# Nanobody variants against a Hymenobacter STAS/SEC14 domain-containing protein

The target is a STAS/SEC14 domain-containing protein from Hymenobacter.

Target sequence: MSPSTIYFQSAAGLVLEHTLDRYAELRYLPSKRQPGELATLLTQLGRLLLARGWHKFLSDNRQMTPYSADEKQWFTSQWLPGLVPRPNPLTGVVILPEQVVARLSFLEMSMKAGGGSLRYRTFHELDEALAYLVATE

Starting nanobody, numbered sequentially along the chain: EVQLVESGGGVVQPGGSLRLSCAASGFTISGYRLYWYRQAAGIERELIASIDEGDYTDYVDSVKGRFTISRDNSENTMYLQMNSLRAEDTGLYYCAAPYWDGEISSVYWGQGTLVTVSS

Here is the predicted structure of the unmutated complex.
């Protein structure tokens, strides 16, 4: 796994750049998110991906706390349809949340928003997610 | 052509059991995460359980400990074992599989099988 640098950070998580392997990483922290923090993380992820011309990212959701209702609405109405600037097509490789409520919410939201240029692939373990990510593209 | 066909629904008393089947054709289930949904009259479908490619299972709290999702890849079929059934479990039960055609994500749905829990 190549070295990474911090592109953006907040109490909610980190956006990391893996320059040598040419992918971005989003890493959620276990804090309770304030309004707008999820949207900011994903907006910064999209900006990094566009700036580098990268079409894949790793999302480490293992420590993610459950989505709020406003977060679910924003994710499904803005992020999944591509209304937040990001590359097209885009592959998201997700390590699923450890908390069951967060995990089921993610799976349901990502499934219902099918029919777009964002493809999610989900895993329970880092090693499986990285193997898939390296083989993608 | 991809199809998912549910079966095994019926009328059962509270505390009873049913086993639902979801038979797939036109694709091999072993490469897919699979889901059970249910729909009570007048409300939207709700996710109740999922099983991934490695047989890792998840359940919503309302069914955890009572329902068991499983699959038999040799029969190309997913199952839902429902025990300790309650009146609120009444509804139409669907299986679903997300699917990627190389360009676009979509979801295959079955037509549903009806479960009625009544005294």
């Amino acid at each position: 796994m190549s070295p990474s640098t911090i592109y953006f950070q907040s109490a909610a998580g980190l956006v990391l750049e893996h320059t040598l392997d040419r992918y971005a990483e989003l890493r959620y922290l276990p804090s309770k998110r304030q309004p707008g923090e999820l949207a900011t993380l994903l907006t910064q992820l999209g900006r990094l991906l566009l700036a580098r011309g990268w079409h894949k990212f790793l999302s480490d959701n293992r420590q993610m706390t459950p989505y709020s209702a406003d977060e679910k609405q924003w994710f499904t109405s803005q992020w999944l349809p591509g209304l937040v600037p990001r590359p097209n097509p885009l592959t998201g490789v997700v390590i699923l949340p450890e908390q069951v409520v967060a995990r089921l919410s993610f799976l349901e939201m990502s499934m219902k928003a099918g029919g777009g240029s964002l493809r999610y692939r989900t895993f329970h373990e880092l090693d499986e997610a990285l193997a898939y990510l390296v083989a993608t593209e | 052509e991809v199809q998912l066909v549910e079966s095994g629904g019926g009328v059962v008393q509270p505390g009873g059991s049913l086993r639902l089947s979801c038979a797939a054709s036109g694709f091999t289930i072993s490469g897919y995460r699979l889901y059970w949904y249910r729909q009570a009259a007048g409300i939207e479908r709700e996710l109740i359980a999922s099983i991934d490619e490695g047989d890792y299972t998840d359940y919503v709290d309302s069914v955890k400990g009572r329902f068991t999702i499983s699959r038999d890849n040799s029969e190309n079929t997913m199952y839902l074992q429902m025990n300790s059934l309650r009146a609120e479990d009444t509804g139409l039960y669907y299986c679903a599989a997300p699917y990627w055609d190389g360009e676009i994500s979509s979801v295959y749905w079955g037509q549903g099988t009806l479960v009625t829990v009544s005294s």

All structures here are computational predictions, and each effect is estimated from the modelled interface rather than measured.

## Y to S at position 56 and W to L at position 100

In the starting design, the first incumbent, Y56 of CDR2 rests against target H124, and W100 of CDR3 lies against target R119. Replacing them with serine and leucine is predicted to be strongly deleterious. The variant has no reliably modelled binding position. Losing aromatic surface may be responsible, but the effects of the two mutations cannot be separated, and neither is kept.

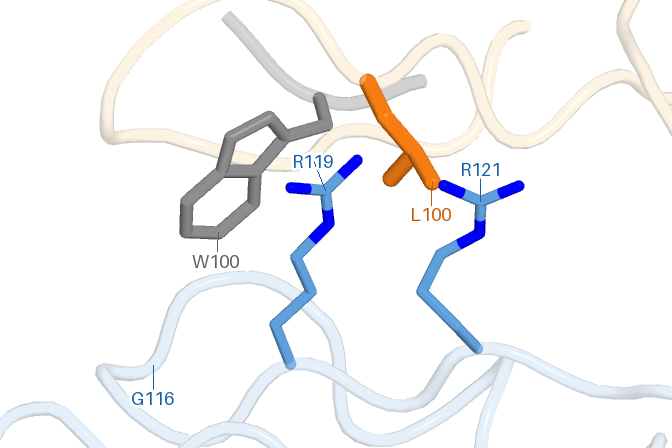
W to L at position 100 is overlaid on the incumbent's pose, with the old side chain gray, the new one orange, and target G116, R119 and R121 blue. Here and below, any dashes link polar atoms that lie close in one sampled model; the discussion ignores those that don't recur across predictions.

## R to N at position 33 and D to N at position 52

Binder R33 in CDR1 contacts target L107, while D52 in CDR2 only grazes target H124. With asparagine at both positions, predicted affinity is far lower, and the incumbent stays. The model cannot place the nanobody with confidence. Shortening R33 may uncover the target leucine, though the loss of either charge could also matter.

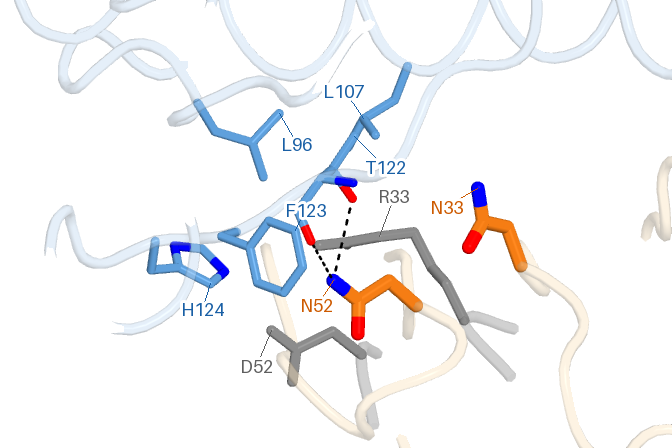
R to N at position 33 and D to N at position 52 appear with target L96, L107, T122, F123 and H124.

## R to F at position 33 and S to L at position 50

Both original residues face target L107, which binder R33 leans on and S50 of CDR2 scarcely reaches. The pair is predicted to destabilize the complex severely and is dropped. No dependable pose emerges. Hydrophobic side chains might seem suited to a leucine, but a rigid ring or the extra bulk at position 50 may not fit.

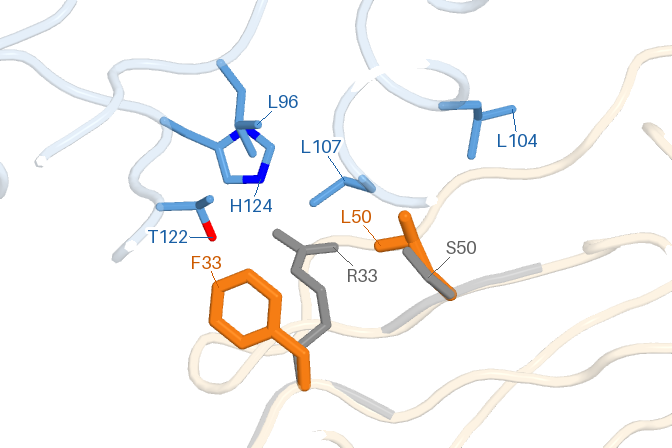
R to F at position 33 and S to L at position 50 are overlaid on the incumbent's pose, beside target L96, L104, L107, T122 and H124.

## G to E at position 54 and E to G at position 103

Binder G54 in CDR2 has no consistent target contact, and E103 in CDR3 brushes target G116. Predicted affinity is lower for this variant, so the incumbent remains. Binder G103 makes a backbone hydrogen bond to target R119, but binder I104 loses its contact with target G115. The new E54 sits near target E128, and repulsion between these acids may contribute to the decline.

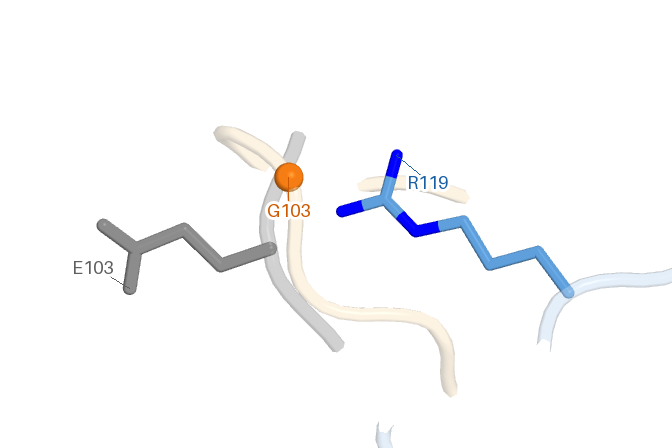
E to G at position 103 is shown with target R119.

## Y to R at position 35 and E to D at position 53

Y35 in CDR1 lies against target M111, while E53 in CDR2 makes marginal contact with target R121. Together the mutations are predicted to be highly deleterious, and both are discarded. The binding geometry is uncertain. Methionine pairs well with aromatic rings, so a charged arginine is plausibly a poor substitute, although the shorter acid at position 53 may share responsibility.

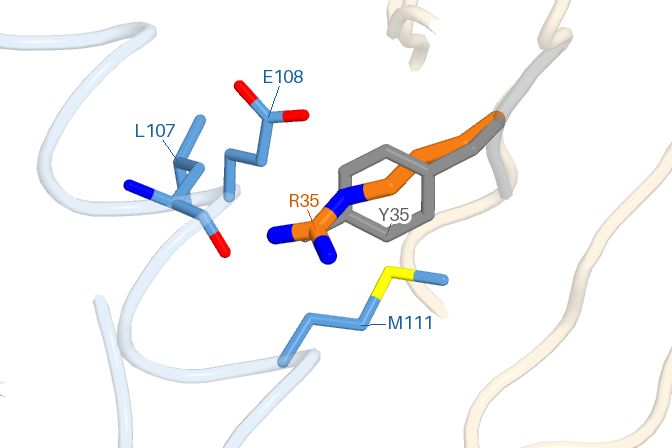
Y to R at position 35 is overlaid on the incumbent's pose, near target L107, E108 and M111.

## Y to P at position 56

This mutation replaces only binder Y56, the neighbor of target H124. Predicted affinity is much lower, leaving the incumbent in place. With no trustworthy pose, the cause can only be inferred: proline removes the aromatic ring and also constrains the CDR2 backbone.

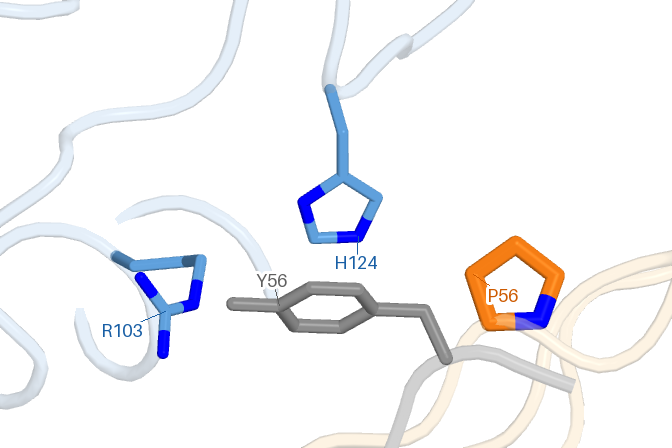
Y to P at position 56 is shown with target R103 and H124.

## W to Y at position 100

Binder W100, which lies along target R119, becomes a smaller aromatic residue. The change is predicted to be neutral and is not adopted. Y100 still rests on the arginine, suggesting that the larger ring is dispensable. Elsewhere, framework Y37 gains packing and a hydrogen bond with target E108, while binder I104 loses contact with target G115.

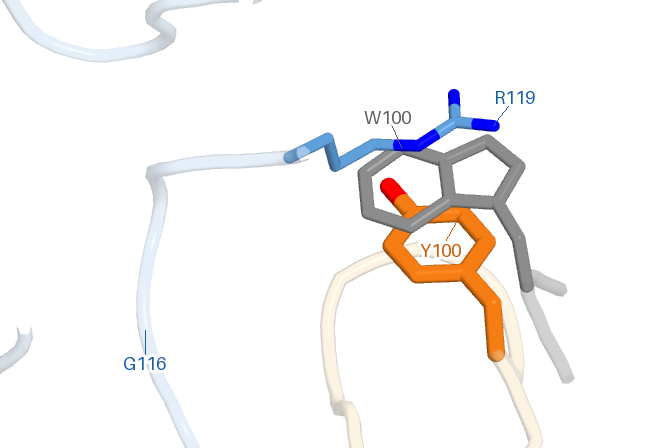
W to Y at position 100 appears beside target G116 and R119.

## W to D at position 100 and S to Q at position 105

In the incumbent's CDR3, W100 contacts target R119, and the backbone of S105 hydrogen-bonds to that of target G115. The two mutations are predicted to stabilize the complex, and this variant becomes the incumbent.

D100 forms salt bridges with target R119 and R121. Q105 lacks the backbone bond and only skims target S110, G114, G115, L118 and R119. Pairing an acid with two arginines is a likely source of the gain, though neither mutation is tested alone. Binder Y37 again engages target E108 and binder I104 leaves target G115, but these shifts also accompany the neutral Y100 variant and probably do not explain the benefit.

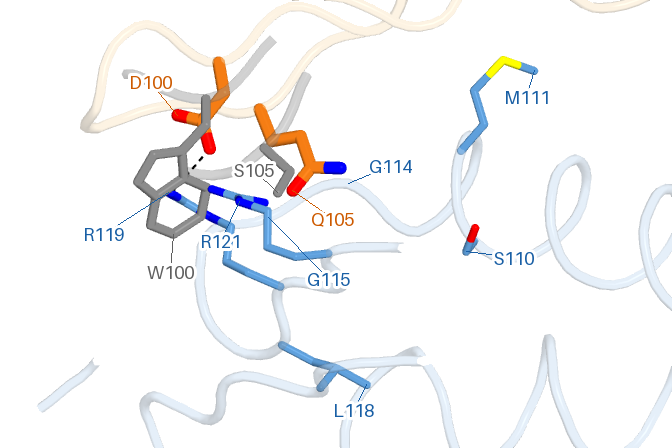
W to D at position 100 and S to Q at position 105 are shown with target S110, M111, G114, G115, L118, R119 and R121.

## D to G at position 58

Binder D58 in CDR2 sits against target R103 and L104 and forms a salt bridge with the arginine. Glycine here is predicted to destabilize the complex greatly and is not retained. The nanobody has no well-defined placement, probably because glycine supplies neither the charge nor the packing surface.

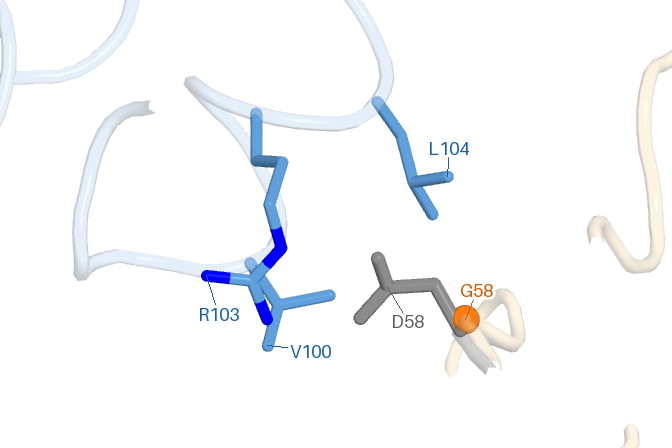
D to G at position 58 is overlaid on the incumbent's pose, with target V100, R103 and L104.

## Y to N at position 35 and V to Y at position 107

Y35 of CDR1 and V107 of CDR3 both press against target M111. The variant's predicted affinity is far lower, and the incumbent stands.

N35 hardly reaches the methionine. Y107 contacts target S110, M111 and G114 and hydrogen-bonds to the S110 backbone, while binder Q105 gains a hydrogen bond to the backbone of target Y120. However, binder Y37 loses its packing and hydrogen bond with target E108, and binder P98 no longer rests on M111. The new contacts apparently cannot compensate for a disturbed fit around the methionine, to which either mutation may contribute.

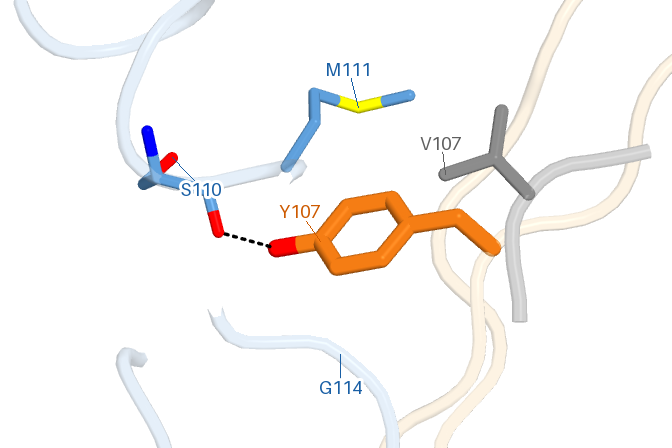
V to Y at position 107 appears with target S110, M111 and G114.

## Y to L at position 35 and D to L at position 58

Leucine replaces both binder Y35, which contacts target M111, and binder D58, which meets target R103 and L104. This combination is predicted to be strongly deleterious and is set aside. No credible pose is available. Leucine offers neither an aromatic face for the methionine nor a charge for the arginine, and either loss could matter.

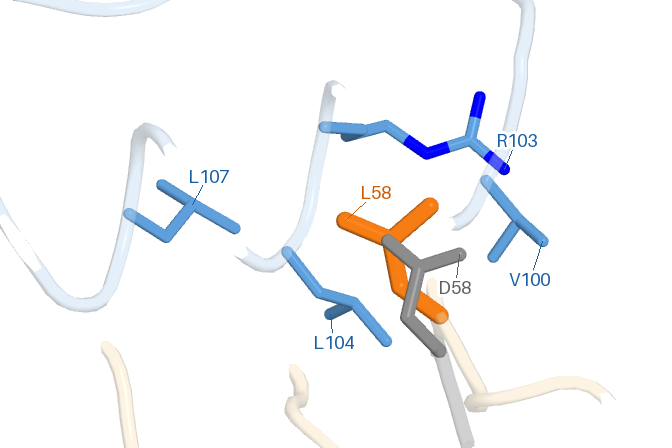
D to L at position 58 is shown with target V100, R103, L104 and L107.

## Y to P at position 59

Binder Y59 in CDR2 makes only glancing contact with target V100 and L104. With proline, predicted affinity is much lower, so the incumbent is unchanged. The binding mode is unresolved, and such light contacts do not explain the loss. Proline may distort the backbone that positions neighboring D58.

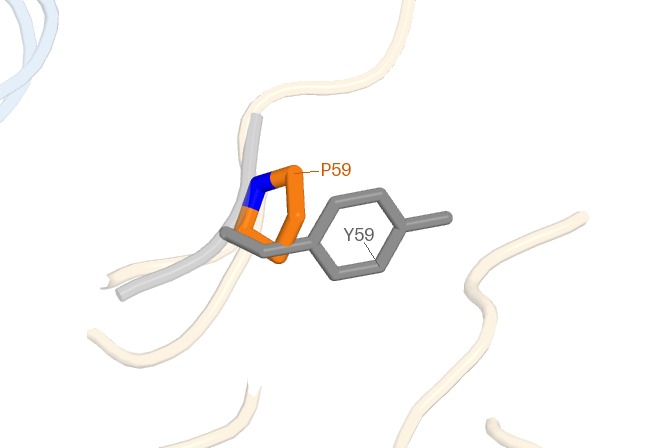
Y to P at position 59 is shown, with no target residue close enough to draw.

## D to E at position 100

Binder D100, salt-bridged to target R119 and R121, is lengthened by one methylene group. Predicted affinity is essentially unchanged, and aspartate stays. E100 bridges only to R119, which suggests that the exact reach of the acid and the link to R121 matter little.

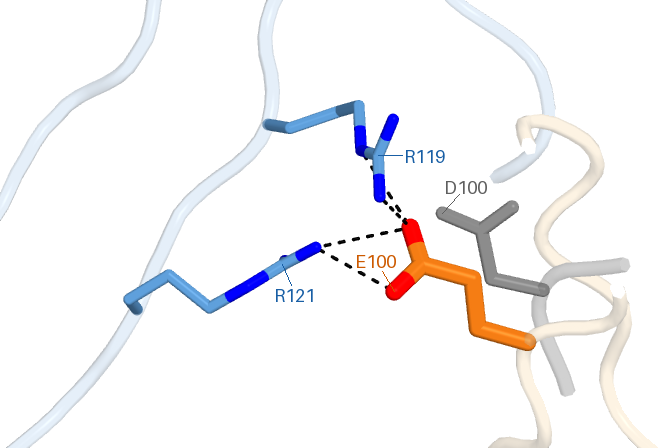
D to E at position 100 appears with target R119 and R121.

## Y to F at position 56

This mutation removes the hydroxyl from binder Y56, whose side chain meets target H124. It is predicted to be beneficial and is carried into the incumbent. F56 keeps the histidine contact and also lies against target R103. Without the hydroxyl, the ring may settle more closely between them, consistent with the poor showing of the serine and proline variants, which lack an aromatic ring here.

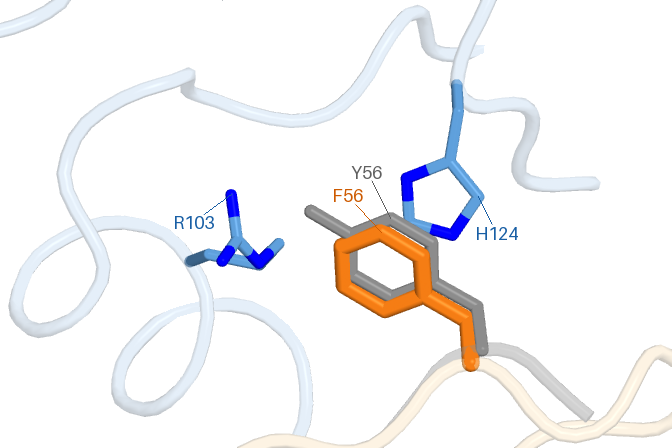
Y to F at position 56 is shown with target R103 and H124.

## Y to L at position 99

Binder Y99 in CDR3 has no persistent contact with the target. Leucine is predicted to stabilize the complex, and the variant becomes the incumbent. L99 also makes no steady target contact, but binder Y35 now reaches target L107. Direct contacts at position 99 do not explain the gain, which may come from repacking within the nanobody.

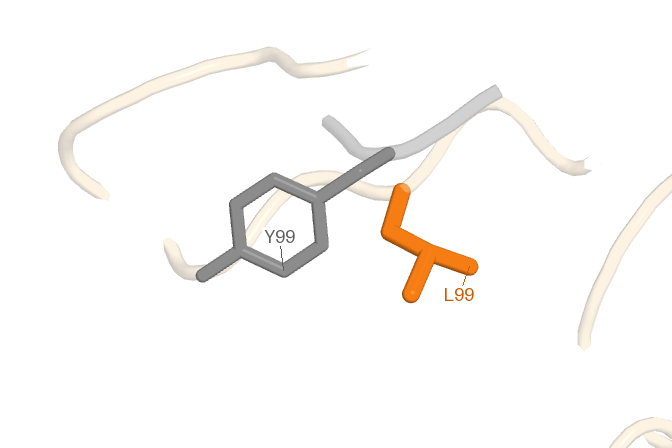
Y to L at position 99 is shown, with no target residue near enough to draw.

## The final design and the target's preferences

The best design carries Y to F at position 56, Y to L at position 99, W to D at position 100 and S to Q at position 105. Its predicted affinity is far higher than that of the start, and its interface is modelled with confidence.

Final sequence: EVQLVESGGGVVQPGGSLRLSCAASGFTISGYRLYWYRQAAGIERELIASIDEGDFTDYVDSVKGRFTISRDNSENTMYLQMNSLRAEDTGLYYCAAPLDDGEIQSVYWGQGTLVTVSS

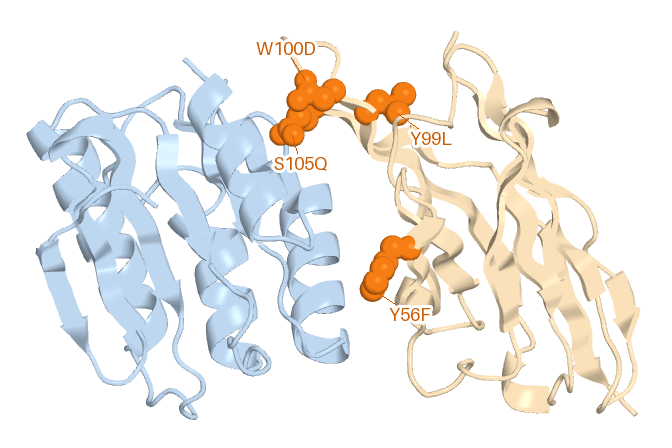
The whole final complex has the target in pale blue, the binder in pale orange, and side chains that differ from the start as orange spheres.

The predictions favor aromatic and aliphatic packing on the target helix bearing L104, L107, E108 and M111. Binder Y35, Y37, P98 and V107 surround target M111, and binder R33 and Y35 cover target L107. In the framework, L47 meets target L104 and E108, and Y37 hydrogen-bonds to that glutamate.

Around this core, they favor acids facing target arginines: aspartate at binder position 58 for R103, and aspartate or glutamate at position 100 for R119, which binder Q105 and the backbone of binder E103 also contact. Phenylalanine is preferred at position 56, between target R103 and H124, with binder D52 hydrogen-bonding to the histidine. Leucine is preferred to tyrosine at position 99.

The predictions argue against proline at binder positions 56 and 59 and against removing the acid at position 58. Replacing binder R33 or Y35, or placing an acid near target E128, also looks unfavorable, although that evidence comes only from paired mutations.